# A nanobody against the loops of RidA

An aspartate sits just after a proline in a loop near the N-terminus of the target, the enamine deaminase RidA from the Terrabacteria group. The binder, a nanobody, covers this aspartate and the neighbouring loops. All structures and binding effects here are computed predictions, not laboratory measurements.

Target sequence: MTTTVHTPDAVLPVGPFPQAVHAGEFLFISGTVPYDSVTEQVVPGGVEEQTAHVMGSIRAILEAAGATMDNLVKVTIHMKDVDDWHRMNAVYQTFFGEYKPARMTMQAPPPLGFLVDIDAIAHLPAE

Starting nanobody: QVQLVESGGGLVQPGGSLRLSCVASGFTFSSDSDYTIGWFRQAPGKEREGLSRISIGRSGFTSYSDSVKGRFTISRDNAKNTVYLQMNSLKPEDTAVYYCARLEFDTVTGRLYEYWGQGTQVTVSS

Modelled complex:
Amino acid sequence: MTTTVHTPDAVLPVGPFPQAVHAGEFLFISGTVPYDSVTEQVVPGGVEEQTAHVMGSIRAILEAAGATMDNLVKVTIHMKDVDDWHRMNAVYQTFFGEYKPARMTMQAPPPLGFLVDIDAIAHLPAE
Amino acid sequence: QVQLVESGGGLVQPGGSLRLSCVASGFTFSSDSDYTIGWFRQAPGKEREGLSRISIGRSGFTSYSDSVKGRFTISRDNAKNTVYLQMNSLKPEDTAVYYCARLEFDTVTGRLYEYWGQGTQVTVSS
Repeated sequence: MTTTVHTPDAVLPVGPFPQAVHAGEFLFISGTVPYDSVTEQVVPGGVEEQTAHVMGSIRAILEAAGATMDNLVKVTIHMKDVDDWHRMNAVYQTFFGEYKPARMTMQAPPPLGFLVDIDAIAHLPAE
Repeated sequence: QVQLVESGGGLVQPGGSLRLSCVASGFTFSSDSDYTIGWFRQAPGKEREGLSRISIGRSGFTSYSDSVKGRFTISRDNAKNTVYLQMNSLKPEDTAVYYCARLEFDTVTGRLYEYWGQGTQVTVSS
């Protein structure tokens, strides 16, 4: 059984896809970008501001599904410029405690000048 | 049916302030709501510009366009089913019809449902 997840507290969907899909014991979080579809603007600032915005959206999506950042098991990060690696990581790490999910990071230019685009998979606790 | 009604527009001198209201009917604001209210404006001969949004859920997330950040403040009163736009330090360039809208994204169909008010005129001139 699959269901979709939506919260107005995260980046609103920027295309024909939901913010996340809940399938069995897993939540698949769509590519989450630092954009505001009402103002039609990329989140201002550098990679730090954009990473915080994206991770904050992912946190909000997890909360709407009854989960937390500790439920993440996989994160995929696309960066426009790999030279931003250390700056991105400095913000990224503040969203986690001791446990951190598996991660893949690659350099690939996201559309519209985004510096980061992040998707994730969470394992949801049984109810 | 969803309806939004704007009010509070008018004529104001440069540097002045106005507070716009957006009153919703046909639905209620609650902490479990899953939609966004945005403020937009359209000046004659220009495209509609998105100014600010507020989530109508627990967090009350807000955002602002660069053109109004620091001068305009969006807020809500869930008990009154109302969203406000406080506009300070108004400039002649702010002259426009101001609209509020409810934005609801259907994650199944991928469609954006937009419910627009009729607008309220703001004129900034000496």

Numbering runs sequentially along each chain, not by an antibody scheme. Initially, the nanobody's CDR2 loop meets target Asp9 and Asp36, CDR3 lies against target His6 and Pro13, and the framework touches the target from Asp36 to Gln41. Each variant is built on the template, the best design so far, and compared with it. All swaps are in the binder.

## CDR1, CDR2 and the target's Asp9 loop

What's the verdict on serine 59 to glycine? Unfavourable, with far weaker predicted binding. Ser59 in CDR2 rests against target Asp9 and hydrogen-bonds to it, whereas the glycine variant cannot be placed reliably on the target. Removing the side chain altogether may leave the loop too flexible.

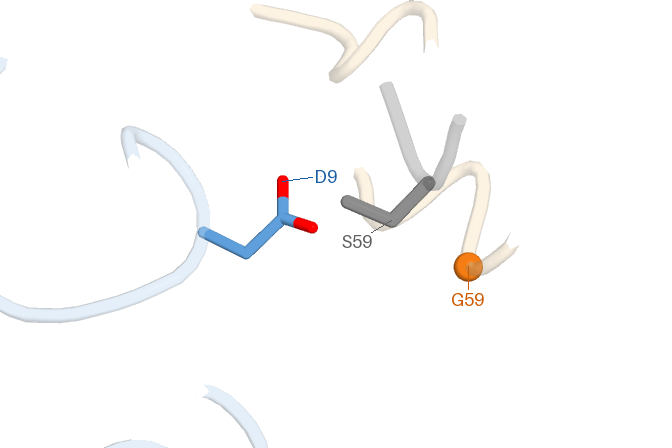
Serine 59 to glycine beside target Asp9, with the old side chain gray, the new residue orange and the target blue. Throughout, dashed lines are the polar contacts of just the one model drawn; the description keeps to bonds found in a majority of the models.

Is the glycine 38 to arginine variant a stronger binder? No, it is predicted to be much weaker. Gly38 in CDR1 has no lasting contact with the target, yet arginine leaves the binding arrangement uncertain. A long, charged side chain may simply not fit here.

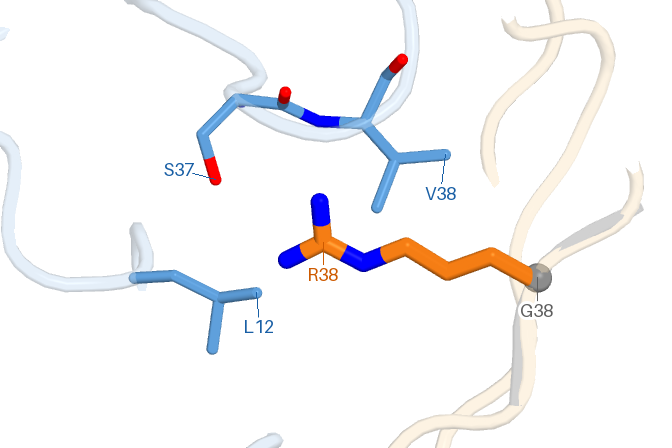
Glycine 38 to arginine, laid onto the template's pose, with target Leu12, Ser37 and Val38.

What does threonine 36 to glutamine do to affinity? It lowers predicted affinity sharply. Thr36 in CDR1 only grazes target Pro8 and Leu12, and with glutamine no convincing complex forms. With so little contact to lose, crowding by the longer side chain is a plausible cause.

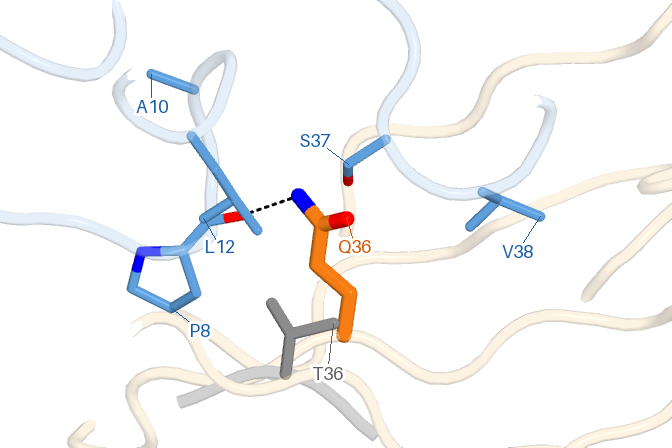
Threonine 36 to glutamine, with target Pro8, Ala10, Leu12, Ser37 and Val38.

Is binding worse or better with serine 55 to proline? Far worse, by prediction. Ser55 in CDR2 sits against target Pro8 and hydrogen-bonds to target Asp9, while the variant has no dependable placement. Proline lacks a hydroxyl and restricts the backbone, and either change could upset the fit.

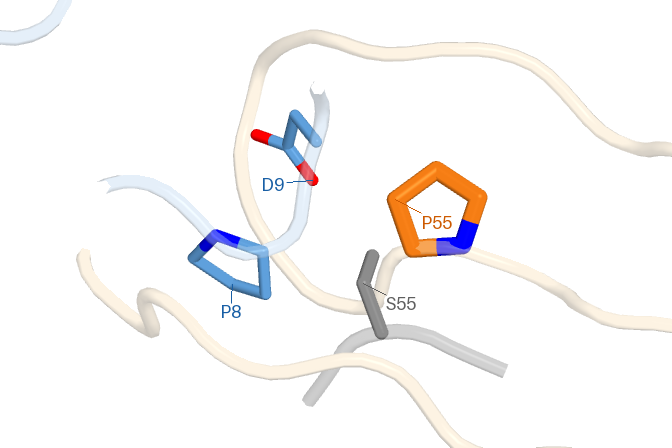
Serine 55 to proline, with target Pro8 and Asp9.

Is the nanobody a worse binder than the template after arginine 53 to threonine? Yes, it is expected to bind far worse. Arg53 in CDR2 hydrogen-bonds to the backbone of target Pro8 and Ala10, lies against target Leu12 and Val38, and forms a salt bridge with target Asp36. Threonine yields no trustworthy pose, probably because a short, neutral side chain cannot span these loops.

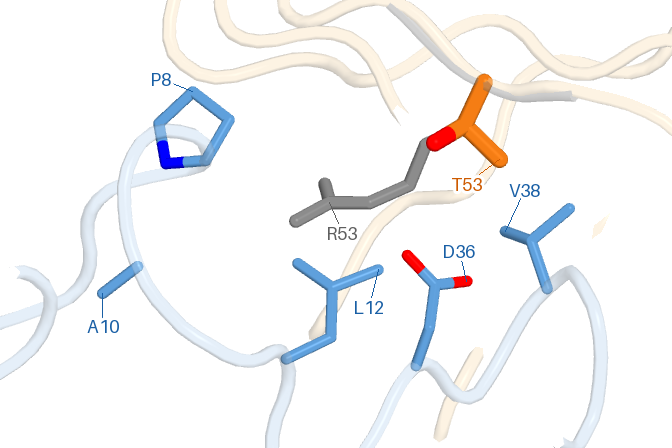
Arginine 53 to threonine, laid onto the template's pose, with target Pro8, Ala10, Leu12, Asp36 and Val38.

What's the verdict on threonine 36 to serine? Favourable: predicted binding improves, and this variant becomes the template. Threonine brushes target Pro8 and Leu12, and serine only Pro8. Elsewhere, binder Arg53 now presses against target Asp36, while target Asp9 gains a backbone hydrogen bond from binder Arg58 and contact with binder Phe61. Dropping a methyl group may let CDR2 settle closer.

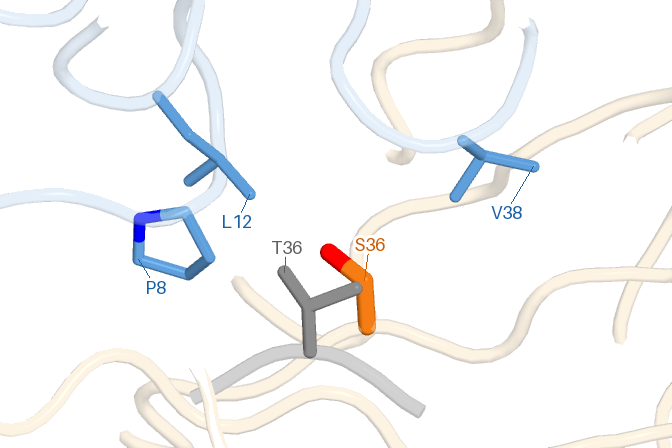
Threonine 36 to serine, with target Pro8, Leu12 and Val38.

Is the serine 33 to aspartate variant a stronger binder? No, it is modelled as weaker. Either residue at this CDR1 position just skims target Pro8. However, binder Arg53 loses its packing against target Asp36, binder Phe61 leaves target Ala10, and binder Lys69 loses its hydrogen bond to the backbone of target Pro44. The added negative charge may shift the nanobody on an already acidic site.

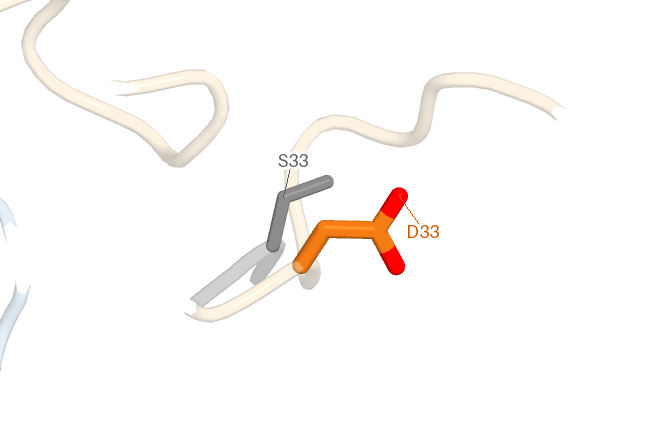
Serine 33 to aspartate, with no target residue close enough to be drawn.

## CDR3 and the CDR2 turn

What does glycine 110 to leucine do to affinity? It raises predicted affinity, and the swap joins the template. Gly110 in CDR3 makes no consistent contact, but leucine lies against target Pro16, Phe17 and Pro18. Their rings offer a nonpolar surface, and covering it probably accounts for the gain.

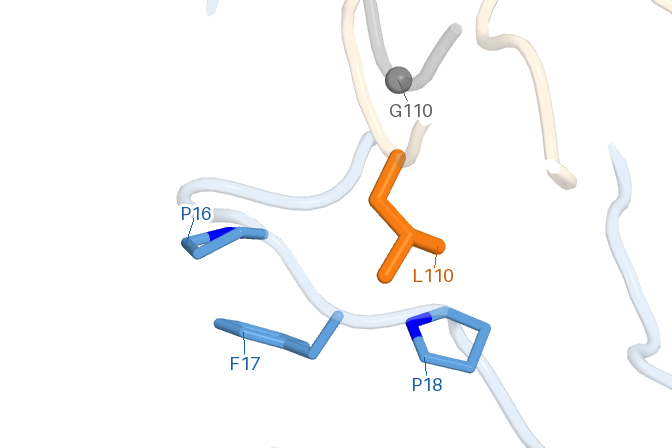
Glycine 110 to leucine, with target Pro16, Phe17 and Pro18.

Is binding worse or better with serine 59 to tyrosine? Neither; predicted binding is about the same, so the template keeps serine. Tyrosine retains the packing and backbone hydrogen bond with target Asp9. It gives up serine's side-chain bond there, but reaches target Glu63 in a helix, touching it and hydrogen-bonding to it. Gain and loss appear to cancel.

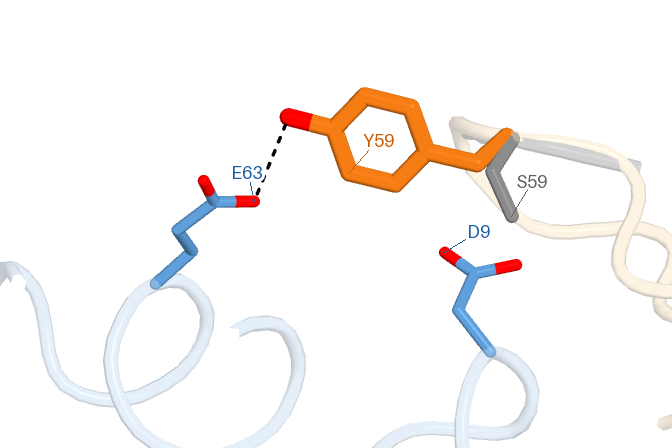
Serine 59 to tyrosine, with target Asp9 and Glu63.

Does phenylalanine 105 to leucine make a worse binder than the template? Yes, computed binding is worse. Both residues at this CDR3 position contact target His6 and Pro13, but in the variant binder Leu110 loses touch with target Pro18. The broad aromatic ring may help hold the rest of CDR3 in place.

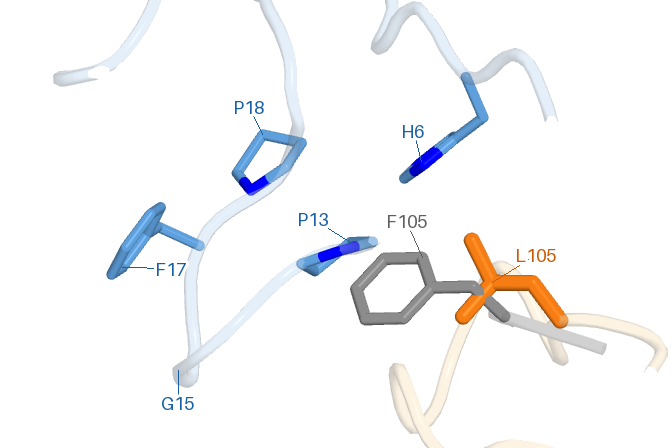
Phenylalanine 105 to leucine, with target His6, Pro13, Gly15, Phe17 and Pro18.

## CDR2 and the margins of the interface

What's the verdict on serine 59 to tyrosine, phenylalanine 61 to isoleucine and arginine 111 to glutamate together? Unfavourable, with weaker predicted binding. Tyr59 again trades a side-chain bond with target Asp9 for one with Glu63. In CDR2, Ile61 keeps phenylalanine's contact with target Asp9 but not with target His53, while CDR3 position 111 has no stable contact either way. Binder Arg53 also loses its hold on target Ala10 and Leu12. Since the tyrosine alone is neutral, suspicion falls on the other swaps, but neither can be singled out.

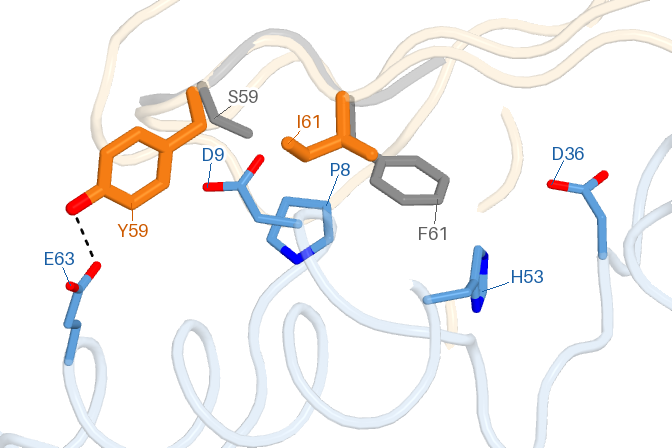
Serine 59 to tyrosine and phenylalanine 61 to isoleucine, with target Pro8, Asp9, Asp36, His53 and Glu63.

Is the serine 55 to threonine variant a stronger binder? No, it is predicted to be far weaker. Threonine still touches target Pro8 but loses the hydrogen bond to target Asp9. Binder Arg58 loses its backbone bond to Asp9 too, and binder Arg53 lets go of target Ala10 and Leu12, although binder Asp34 gains contact with Pro8. A hydroxyl is apparently not enough: the extra methyl may push the loops out of alignment.

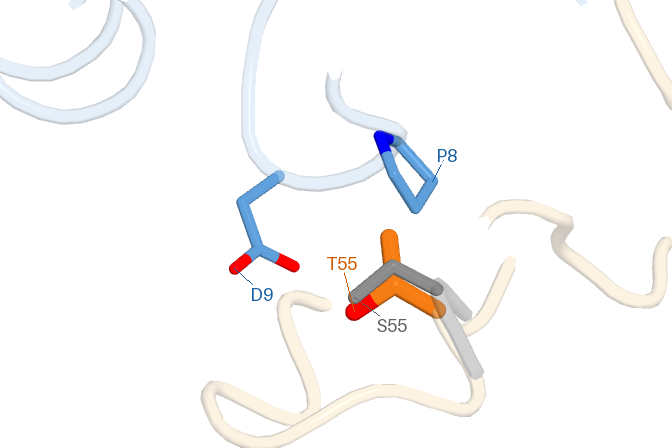
Serine 55 to threonine, with target Pro8 and Asp9.

What do tyrosine 35 to phenylalanine, serine 59 to tyrosine and glutamate 114 to phenylalanine do to affinity? Together they raise predicted affinity, and all three enter the template. Tyr59 once more moves its side-chain hydrogen bond from target Asp9 to Glu63. Before and after, CDR1 position 35 only grazes target Pro8, and CDR3 position 114 has no persistent contact. Given that Tyr59 alone is neutral, the contacts do not explain the gain, and the credit stays with the combination.

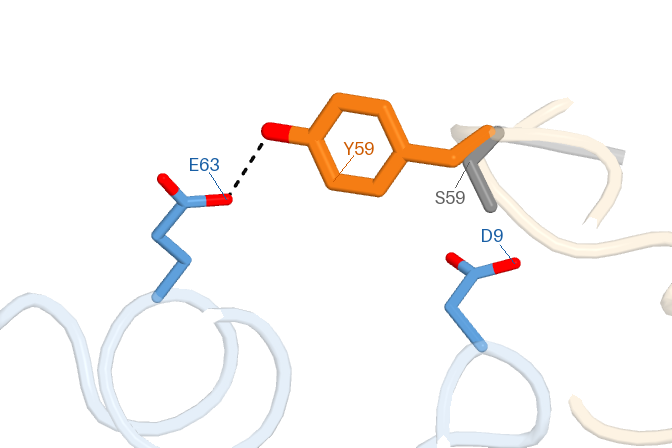
Serine 59 to tyrosine in the combined variant, with target Asp9 and Glu63.

## Around target Asp36 and Val38

Is binding worse or better with leucine 103 to valine? Neither; modelled binding hardly changes, and the template keeps leucine. Both side chains at this CDR3 position rest on target Val38, which suggests that this nonpolar contact tolerates a shorter partner.

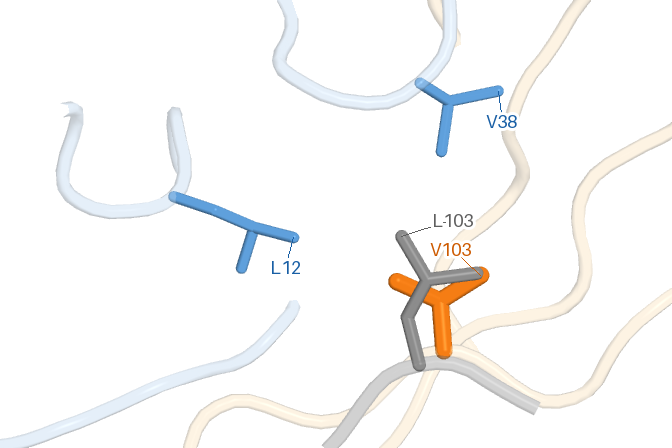
Leucine 103 to valine, with target Leu12 and Val38.

Is the nanobody a worse binder than the template after arginine 53 to histidine? Yes, it is predicted to bind far worse. Arginine's backbone bonds to target Pro8 and Ala10, its packing and its salt bridge to target Asp36 all disappear. The nanobody adopts a different pose, with the histidine against target Ala90. Like threonine, histidine probably lacks the necessary reach and dependable positive charge.

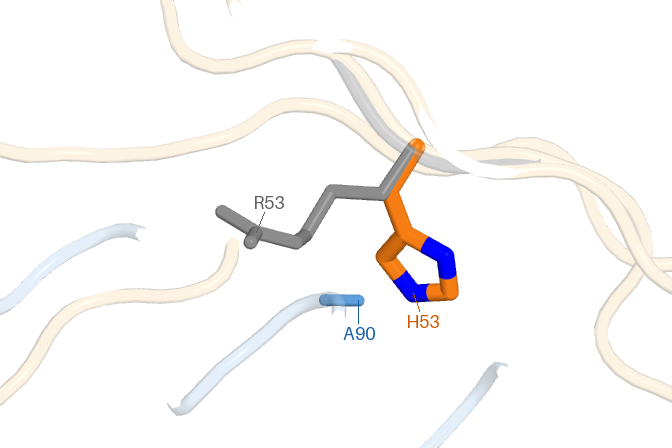
Arginine 53 to histidine, with the old binder laid onto the new pose beside target Ala90.

## Around target Phe17

What's the verdict on leucine 110 to lysine? Unfavourable, with weaker binding expected. Leucine covers target Pro16, Phe17 and Pro18, whereas lysine finds no regular partner, presumably because its charged tip prefers water to these rings. Binder Lys69 gains a hydrogen bond to the backbone of target Pro44, but that does not make up the loss.

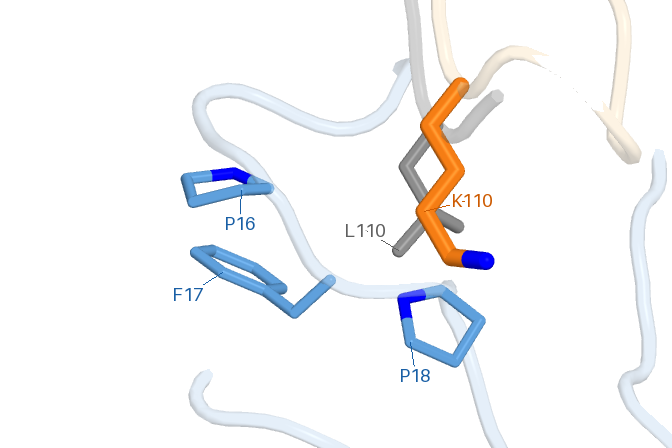
Leucine 110 to lysine, with target Pro16, Phe17 and Pro18.

Is the variant with arginine 58 to lysine, tyrosine 59 to leucine and phenylalanine 105 to tyrosine a stronger binder? No, it is predicted to be weaker. Positions 58 and 59 keep their backbone bonds to target Asp9, but Leu59 loses target Glu63 and touches target Ala60 instead. Tyr105 stays against target His6 and Pro13 and adds a hydrogen bond to the backbone of target Phe17, while binder Leu110 loses target Pro18. The swaps' effects cannot be separated, but a new hydrogen bond clearly does not guarantee a better design.

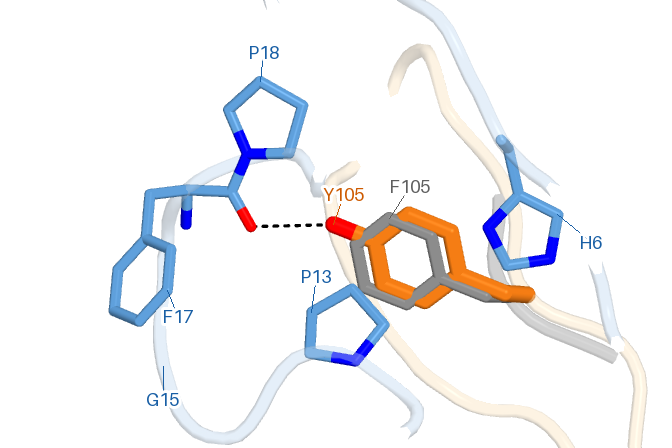
Phenylalanine 105 to tyrosine, with target His6, Pro13, Gly15, Phe17 and Pro18.

## The whole interface

The best design carries tyrosine 35 to phenylalanine, threonine 36 to serine, serine 59 to tyrosine, glycine 110 to leucine and glutamate 114 to phenylalanine. It is predicted to bind far better than the start, and its interface is modelled with confidence.

Its sequence: QVQLVESGGGLVQPGGSLRLSCVASGFTFSSDSDFSIGWFRQAPGKEREGLSRISIGRYGFTSYSDSVKGRFTISRDNAKNTVYLQMNSLKPEDTAVYYCARLEFDTVTLRLYFYWGQGTQVTVSS

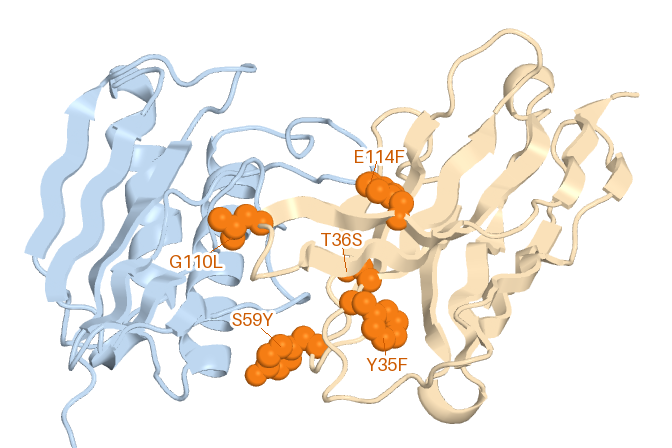
The whole final complex, with the target pale blue, the binder pale orange and side chains that differ from the start as orange spheres.

What does this target want from a binder? The predictions favour arginine at binder position 53, linking the target's Pro8 and Ala10 backbone to its Asp36, and serine at 55, bonded to target Asp9. Backbone bonds from binder positions 58 and 59 also hold Asp9, with Phe61 alongside, and either serine or tyrosine serves at 59. Small residues do best at binder positions 36 and 38.

In CDR3, the predictions favour nonpolar side chains: phenylalanine at 105 against target His6 and Pro13, leucine at 110 across target Pro16 to Pro18, and leucine or valine at 103 on target Val38. They argue against extra bulk at binder positions 36, 38 and 55, a shorter residue at 53, glycine at 59, aspartate at 33, leucine at 105 and lysine at 110.